The target was a DUF2577 domain-containing protein from Oscillospiraceae.

Target sequence: MSRWAVEMAEALRGDGSGGADGSWRFATVNTASPLTIKAHDQVISKYLYKSASLSLQAGDEVLVYETGVAFYIIAKVVPV

Starting antibody Fv, with heavy (HC) and light (LC) chains each numbered sequentially: VH: QVQLQQSDAELVKPGASVKISCKASGYTLTSDFMHWAKQKPEQGLEWIGYINIDNGRTKYNEKFKGKATLTADKSSSTAYMQLNSLTSEDSAVYFCKRFYRDHWGQGTTLTVSS VL: DIQMTQSPASLSVSVGETVTITCRASENIYNFLAWYQQKQGKSPQLLVYAAKKLDDGVPSRFSGSGSGTQYSLKINSLQSEDFGSYYCQHNLNTTLTFGGGTRLEIK

Backbone model:
């Protein structure tokens, strides 16, 4: 199991109550280095986590799972 | 630029309930999580729980289930924590903190005395 | 729940010294760890998140390190404004737990 998948599973395990307590949302990568994302007209710069293999650039659209403790960047979304 | 203003200190009797408020000023608090923490005098911090401002969903430290109830009023940008069945063990400073940025309220001192 | 054991509980040091505060988690927390500073009578302030990343505006004399179950906060060349209390907190999951705290006092 990849490290990202392990970390995501661990982050969700503490709930125990029959469902994730977070929300799914789209966000835009604001800066790539250091990594920040823009959500709700706010720049989020802390508690961001992603797969080590996920490569992001400013302007990328991303799917994010957001809890009260972290933002988990799950995937880059691109038009096809 | 967001400031979190908490309600004034409270002096209450055992068995009572209290409701502590935490109001965002400087902009409308529409999509964030409000965390709450307890700090007894000369002691460490204890996490109580958080509320999702957007949808009202809560998560509690098991120790505080039944003791604390978190609510929010999105239209007034205010989060609330109610503490029930107060005892001397509930005497503490209580802080609110938004999640998106490290902005803390100033703390609300609660004194429960017989 | 994940327990956080922080040491030392207190430390008396002089300006200019280097200190290390440690935090041990009861299980692997995968660098989901934050450090907070709290000055007397004030609210806590974030110093470090993700075990090693400095929050904006935090002086570079602060550094976080560690992995797995063992983490440290190091303060090089202590300044007078650094005295106060320090707390670690895991954020691996929503059961968030603080360490017991370290009071850093002037000698």
């Amino acid at each position: 199991m990849s490290r990202w998948a392990v970390e995501m599973a661990e982050a969700l395990r503490g709930d125990g109550s029959g469902g994730a307590d977070g929300s799914w949302r789209f966000a835009t990568v604001n800066t790539a280095s250091p990594l920040t994302i823009k959500a709700h007209d706010q720049v989020i710069s802390k508690y961001l986590y992603k797969s080590a293999s996920l490569s992001l650039q400013a302007g990328d659209e991303v799917l994010v799972y957001e809890t009260g403790v972290a933002f988990y960047i799950i995937a880059k979304v691109v038009p096809v | 630029q967001v400031q979190l203003q908490q309600s004034d200190a409270e002096l209450v009797k055992p068995g009572a309930s209290v409701k502590i408020s935490c109001k965002a000023s400087g902009y409308t608090l529409t999509s964030d999580f409000m965390h709450w923490a307890k700090q007894k005098p000369e002691q460490g911090l204890e996490w109580i729980g958080y509320i999702n401002i957007d949808n009202g969903r809560t998560k509690y430290n098991e120790k505080f289930k039944g003791k604390a109830t978190l609510t929010a009023d999105k239209s007034s940008s205010t989060a609330y924590m109610q503490l029930n069945s107060l005892t001397s063990e509930d005497s503490a400073v209580y802080f609110c903190k938004r999640f998106y940025r490290d902005h803390w309220g100033q703390g609300t001192t609660l004194t429960v005395s017989s | 729940d994940i327990q956080m054991t922080q040491s030392p509980a207190s430390l008396s040091v002089s300006v200019g010294e280097t200190v290390t505060i440690t935090c041990r988690a009861s299980e692997n927390i995968y660098n989901f760890l934050a450090w907070y500073q709290q000055k007397q009578g004030k609210s806590p302030q974030l110093l470090v998140y993700a075990a090693k990343k400095l929050d904006d505006g935090v002086p570079s004399r602060f550094s976080g390190s560690g992995s797995g179950t063992q983490y440290s906060l190091k303060i090089n060349s202590l300044q007078s404004e650094d005295f106060g209390s320090y707390y670690c907190q895991h954020n691996l999951n929503t059961t968030l737990t603080f360490g017991g705290g370290t009071r850093l006092e002037i000698k």

Nothing was measured in the lab: all structures were computed, and each effect was judged by how a prediction model scored the interface.

## Mutant 1: LC Asn93

LC p.Asn93Ser shortened a CDR-L3 residue that grazed target Glu10 and Val69. Predicted binding was essentially unchanged. Serine brushed target Glu7 and Val69, suggesting a peripheral position.

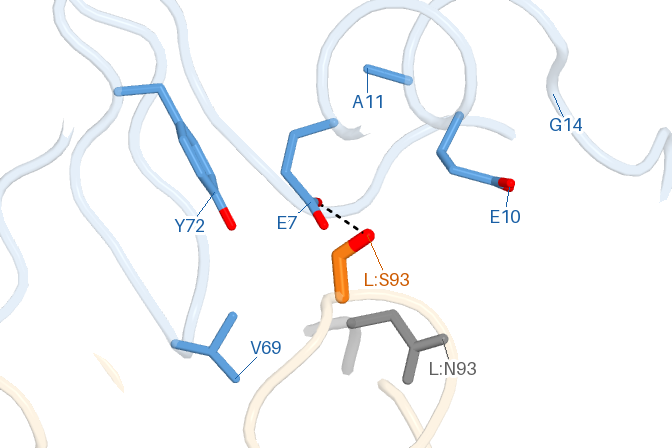
LC p.Asn93Ser near target Glu7, Glu10 and Val69, with the old side chain gray, the new one orange and target residues blue. Here and below, any dashes link polar atoms that lie close in one sampled model; the text follows the consensus of the predictions, so the two can differ.

## Mutant 2: HC Ser31 and Tyr100

HC p.Ser31Asn (CDR-H1) was paired with HC p.Tyr100Leu (CDR-H3). Ser31 had packed against and hydrogen-bonded to target His40, while Tyr100 had contacted target Ile44, Phe71 and Glu66, hydrogen-bonding to the last. The mutant scored level with the starting design. Asn31 preserved the His40 contacts, and Leu100 lost Glu66 but kept Ile44 and Phe71, so hydrophobic packing may have sufficed.

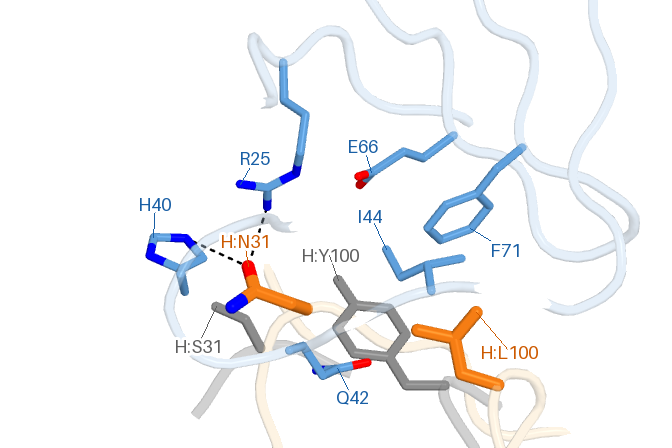
HC p.Tyr100Leu and p.Ser31Asn with target His40, Ile44, Glu66 and Phe71.

## Mutant 3: HC Tyr50

HC p.Tyr50Phe removed the hydroxyl from a CDR-H2 residue that hydrogen-bonded to target Asp21 and lay against Asp21 and Gly68. The modelled interface held steady. Phe50 only skimmed target Thr67, but HC Phe33 gained packing against target Gly22, possibly compensating.

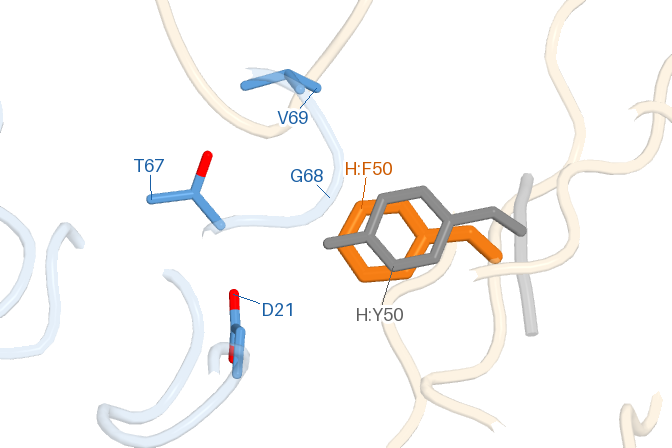
HC p.Tyr50Phe beside target Asp21, Thr67 and Gly68.

## Mutant 4: HC Arg101 and LC Asp55

HC p.Arg101Lys (CDR-H3) came with LC p.Asp55Tyr (CDR-L2). Arg101 had only marginal contact with target Gln42, whereas Asp55 formed a salt bridge with target Lys46. This mutant was predicted to bind worse, and the starting design remained the running best. The model could not place it reliably, leaving its contacts unknown. Loss of the salt bridge was a plausible cause, though neither edit was tested alone.

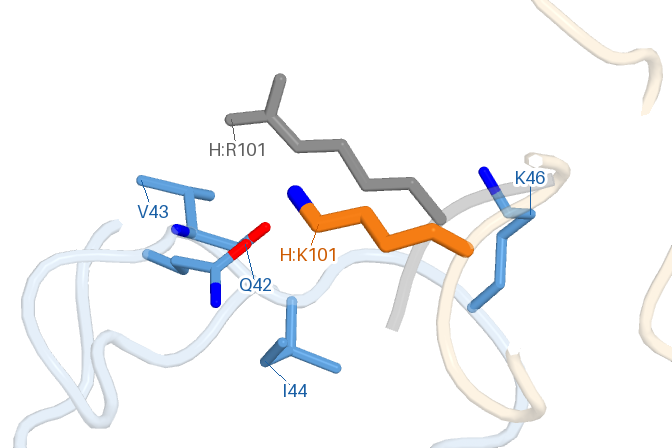
HC p.Arg101Lys, laid onto the earlier design's pose, near target Gln42 and Lys46.

## Mutant 5: HC Tyr27

HC p.Tyr27Ser removed a CDR-H1 ring that just reached target Gln42. There was neither a predicted gain nor a loss. Ser27 made no consistent target contact, and LC Thr94 picked up packing against target Thr67. The ring apparently contributed little in this design.

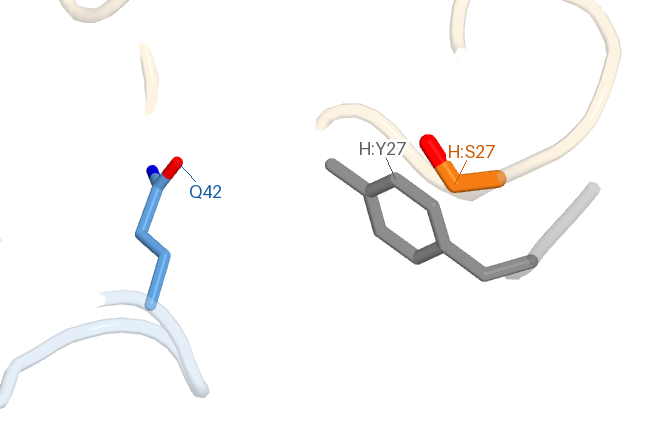
HC p.Tyr27Ser near target Gln42.

## Mutant 6: HC Phe99 and LC Phe32

HC p.Phe99Leu (CDR-H3) and LC p.Phe32Arg (CDR-L1) replaced two aromatics. Phe99 had rested on target Tyr47, Gly68, Val69, Ala70 and Phe71, and Phe32 on target Tyr49. The modelled interface improved, and this mutant became the running best.

Leu99 covered just Gly68 and Val69, and HC Ser31 stopped packing against target His40. Arg32 kept the Tyr49 contact and added a hydrogen bond to target Tyr72. Arginine's ability to pack along its stem and bond at its tip may have helped, but either edit could have been responsible.

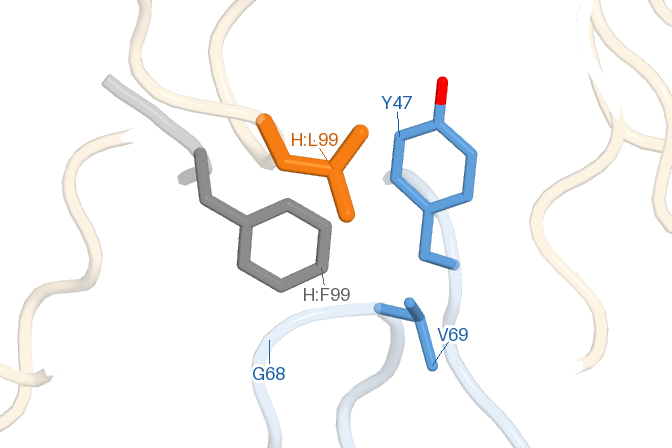
HC p.Phe99Leu with target Tyr47, Gly68 and Val69, the old binder laid onto the new pose.

## Mutant 7: HC Arg101

HC p.Arg101Asp reversed the charge of a residue that now loosely bordered target Gln42, Val43 and Lys46. Predicted binding was much stronger, and the edit joined the running best. Asp101 made a backbone hydrogen bond with Lys46, while neighbouring HC Asp102 gained packing and a hydrogen bond with target Tyr47. Removing a bulky positive side chain near Lys46 probably let the loop settle closer.

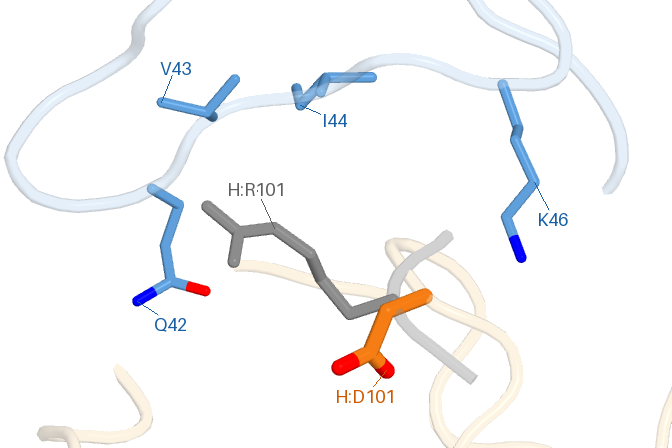
HC p.Arg101Asp beside target Gln42, Val43, Ile44 and Lys46.

## Mutant 8: HC Tyr100

HC p.Tyr100Ile replaced a ring that touched target Gln42, Ile44, Glu66 and Phe71 and hydrogen-bonded to Glu66. The score did not separate this mutant from the running best, which stayed. Ile100 retained all but Glu66, and HC Arg98 lost its hydrogen bond to Gln42. Meanwhile HC Ser31 bonded to Glu66 and LC Arg32 packed against target Glu7, perhaps offsetting the losses.

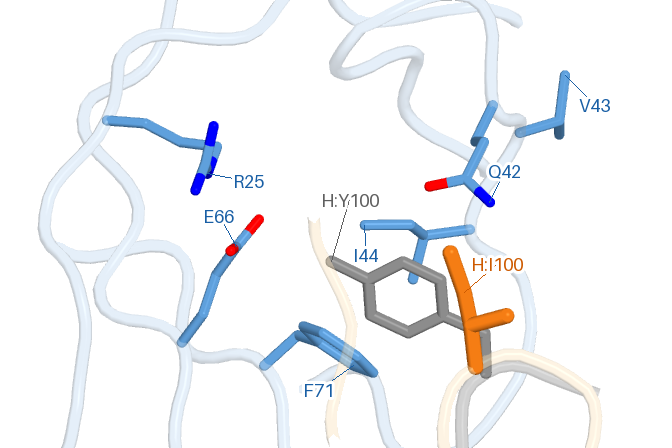
HC p.Tyr100Ile among target Gln42, Ile44, Glu66 and Phe71.

## Mutant 9: LC Asn93

LC p.Asn93Ser was applied to the running best, where Asn93 packed against target Glu10. Predicted binding stayed about the same. Serine kept only a faint contact with target Val69, so the Glu10 packing seemed dispensable.

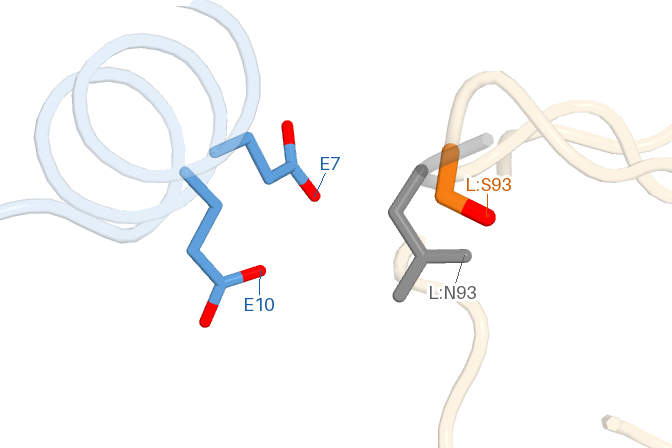
LC p.Asn93Ser near target Glu7 and Glu10.

## Mutant 10: HC Leu99 and LC Arg32

HC p.Leu99Tyr was combined with LC p.Arg32Phe. In the running best, Leu99 contacted target Tyr47, Gly68, Val69 and Phe71. Arg32 formed a salt bridge with target Glu7, hydrogen-bonded to target Tyr49 and Tyr72, and packed against Tyr49. The mutant was far inferior by the score and was dropped.

Tyr99 touched only Tyr47 and Val69, and Phe32 kept only the Tyr49 packing. HC Asp54 and Asn55 lost their bonds to target Ser23 and Gly22, respectively, although HC Ser31 regained packing against target His40. The missing polar bonds, a poor fit for the larger residue at 99, or both could have explained the loss.

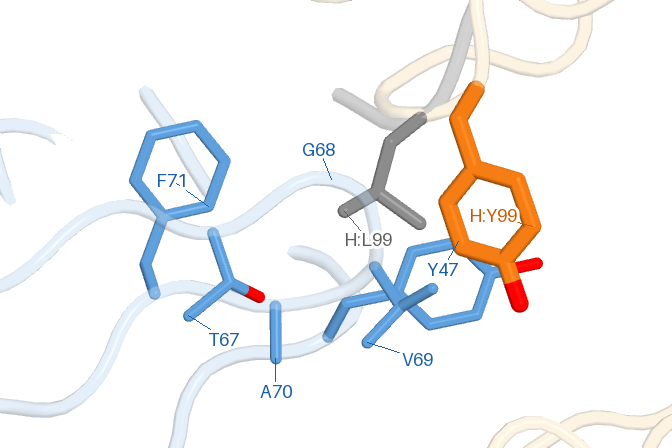
HC p.Leu99Tyr with target Tyr47, Gly68, Val69 and Phe71.

## Mutant 11: HC Tyr100

HC p.Tyr100Phe removed the hydroxyl bonded to target Glu66, keeping the ring that lay against target Gln42, Ile44, Glu66 and Phe71. The modelled interface deteriorated, so tyrosine stayed.

Phe100 packed against target Gln42, Val43 and Ile44, losing both Glu66 and Phe71. HC Arg98 lost its Gln42 bond, and HC Asp54 and Asp102 their packing against target Ser23 and Tyr47. Leucine and isoleucine had also given up Glu66, without penalty, but had kept Phe71. The ring's shift away from Phe71 therefore seemed a likelier cause than the missing bond alone.

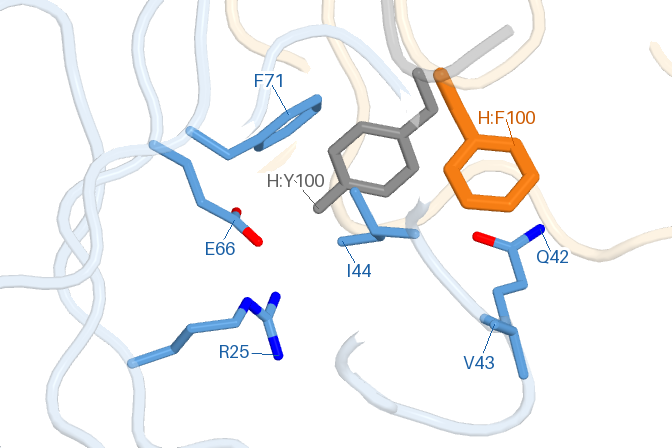
HC p.Tyr100Phe among target Val43, Ile44, Glu66 and Phe71.

## Mutant 12: HC Arg98

HC p.Arg98Lys altered a CDR-H3 residue that hydrogen-bonded to target Gln42. Superior by the score, this mutant became the running best. Lys98 scarcely reached Gln42, but the backbone of HC Tyr100 now hydrogen-bonded to the backbones of target Ser45 and Lys46. The slimmer side chain may have freed the loop to make this pairing.

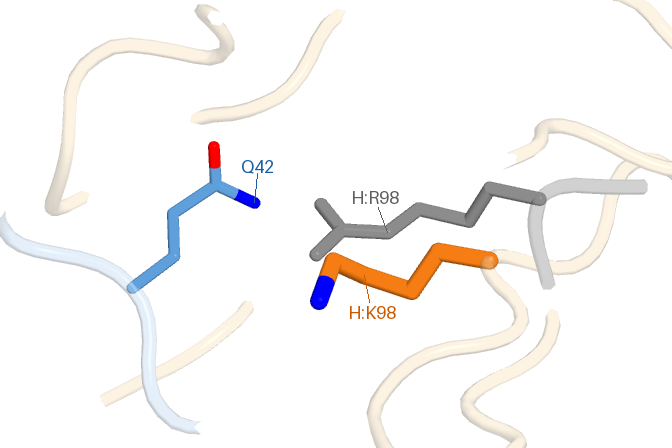
HC p.Arg98Lys near target Gln42.

## Mutant 13: LC Tyr30

LC p.Tyr30Val shrank a CDR-L1 residue that leaned on Arg3 in a target helix. The mutant was predicted to bind about as well as the running best and was not kept. Valine hardly reached Arg3, suggesting that this packing mattered little.

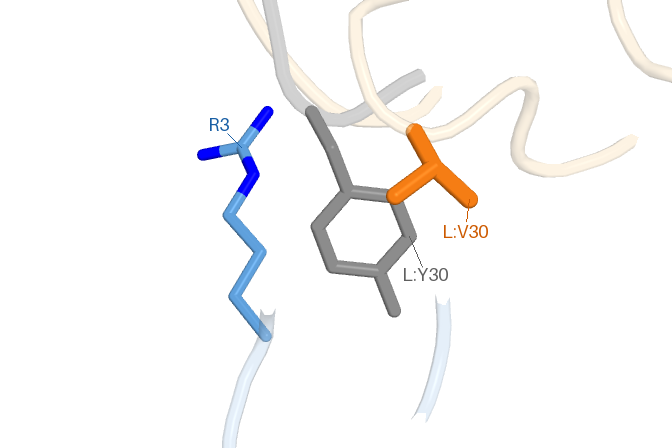
LC p.Tyr30Val beside target Arg3.

## Mutant 14: LC Asn93

LC p.Asn93Ser was tested with Asn93 now lightly touching target Glu7 and Val69. The modelled interface was much as before. Serine grazed only Val69, again consistent with a position on the rim.

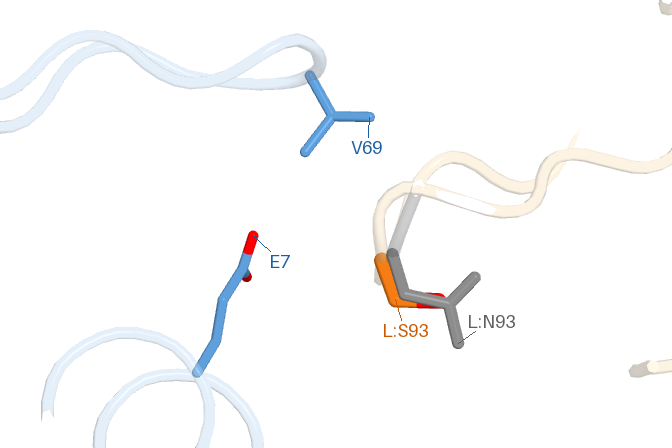
LC p.Asn93Ser near target Glu7 and Val69.

## Mutant 15: HC Ser31 and LC Asn93

HC p.Ser31Thr accompanied LC p.Asn93Ser. Ser31 had made a backbone hydrogen bond with target Gln42, and Asn93 had brushed target Glu7 and Val69. Predicted binding did not appreciably change, and neither edit was kept. Thr31 hydrogen-bonded to Gln42 and packed against target Arg25, which also gained a salt bridge from HC Asp54, while Ser93 just touched Val69. The contacts did not explain why these additions brought no gain.

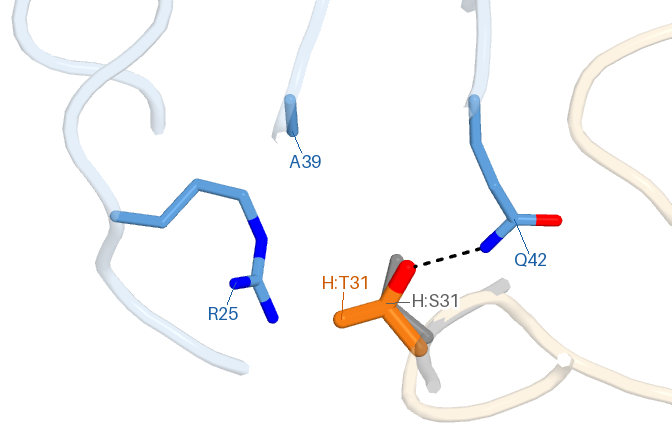
HC p.Ser31Thr with target Arg25, Ala39 and Gln42.

## Final design

The overall best was mutant 12, carrying HC p.Arg98Lys, p.Phe99Leu and p.Arg101Asp plus LC p.Phe32Arg. Its interface was confidently modelled, and it was predicted to bind far better than the starting design.

Final sequence: VH: QVQLQQSDAELVKPGASVKISCKASGYTLTSDFMHWAKQKPEQGLEWIGYINIDNGRTKYNEKFKGKATLTADKSSSTAYMQLNSLTSEDSAVYFCKKLYDDHWGQGTTLTVSS VL: DIQMTQSPASLSVSVGETVTITCRASENIYNRLAWYQQKQGKSPQLLVYAAKKLDDGVPSRFSGSGSGTQYSLKINSLQSEDFGSYYCQHNLNTTLTFGGGTRLEIK

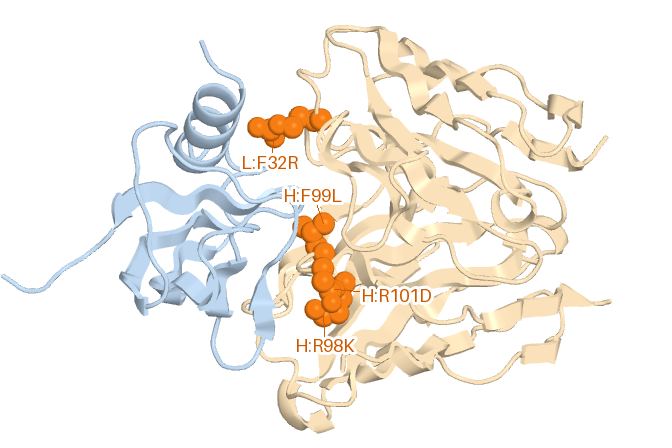
The final complex, with the target pale blue, the binder pale orange and side chains that differ from the start as orange spheres.

## What the predictions favored

The predictions favored hydrophobic cover for target Ile44, Tyr47, Gly68, Val69 and Phe71, supplied by HC Leu99 and Tyr100. Isoleucine also served at HC 100, where keeping contact with Phe71 appeared important. Around this core, they favored lysine over arginine at HC 98 and, strongly, aspartate over arginine at HC 101, with CDR-H3 making backbone bonds to target Ser45 and Lys46.

The best models also matched charges, with LC Asp55 facing target Lys46 and LC Arg32 reaching target Glu7, Tyr49 and Tyr72, though neither position was tested alone. Polar CDR-H2 residues bonded to the target from Ala20 to Ser23. HC 27, 31 and 50 and LC 30 and 93 tolerated the replacements tried, without gain.

The predictions argued against a positive side chain at HC 101, phenylalanine at HC 100, HC Tyr99 together with LC Phe32, and HC Lys101 together with LC Tyr55.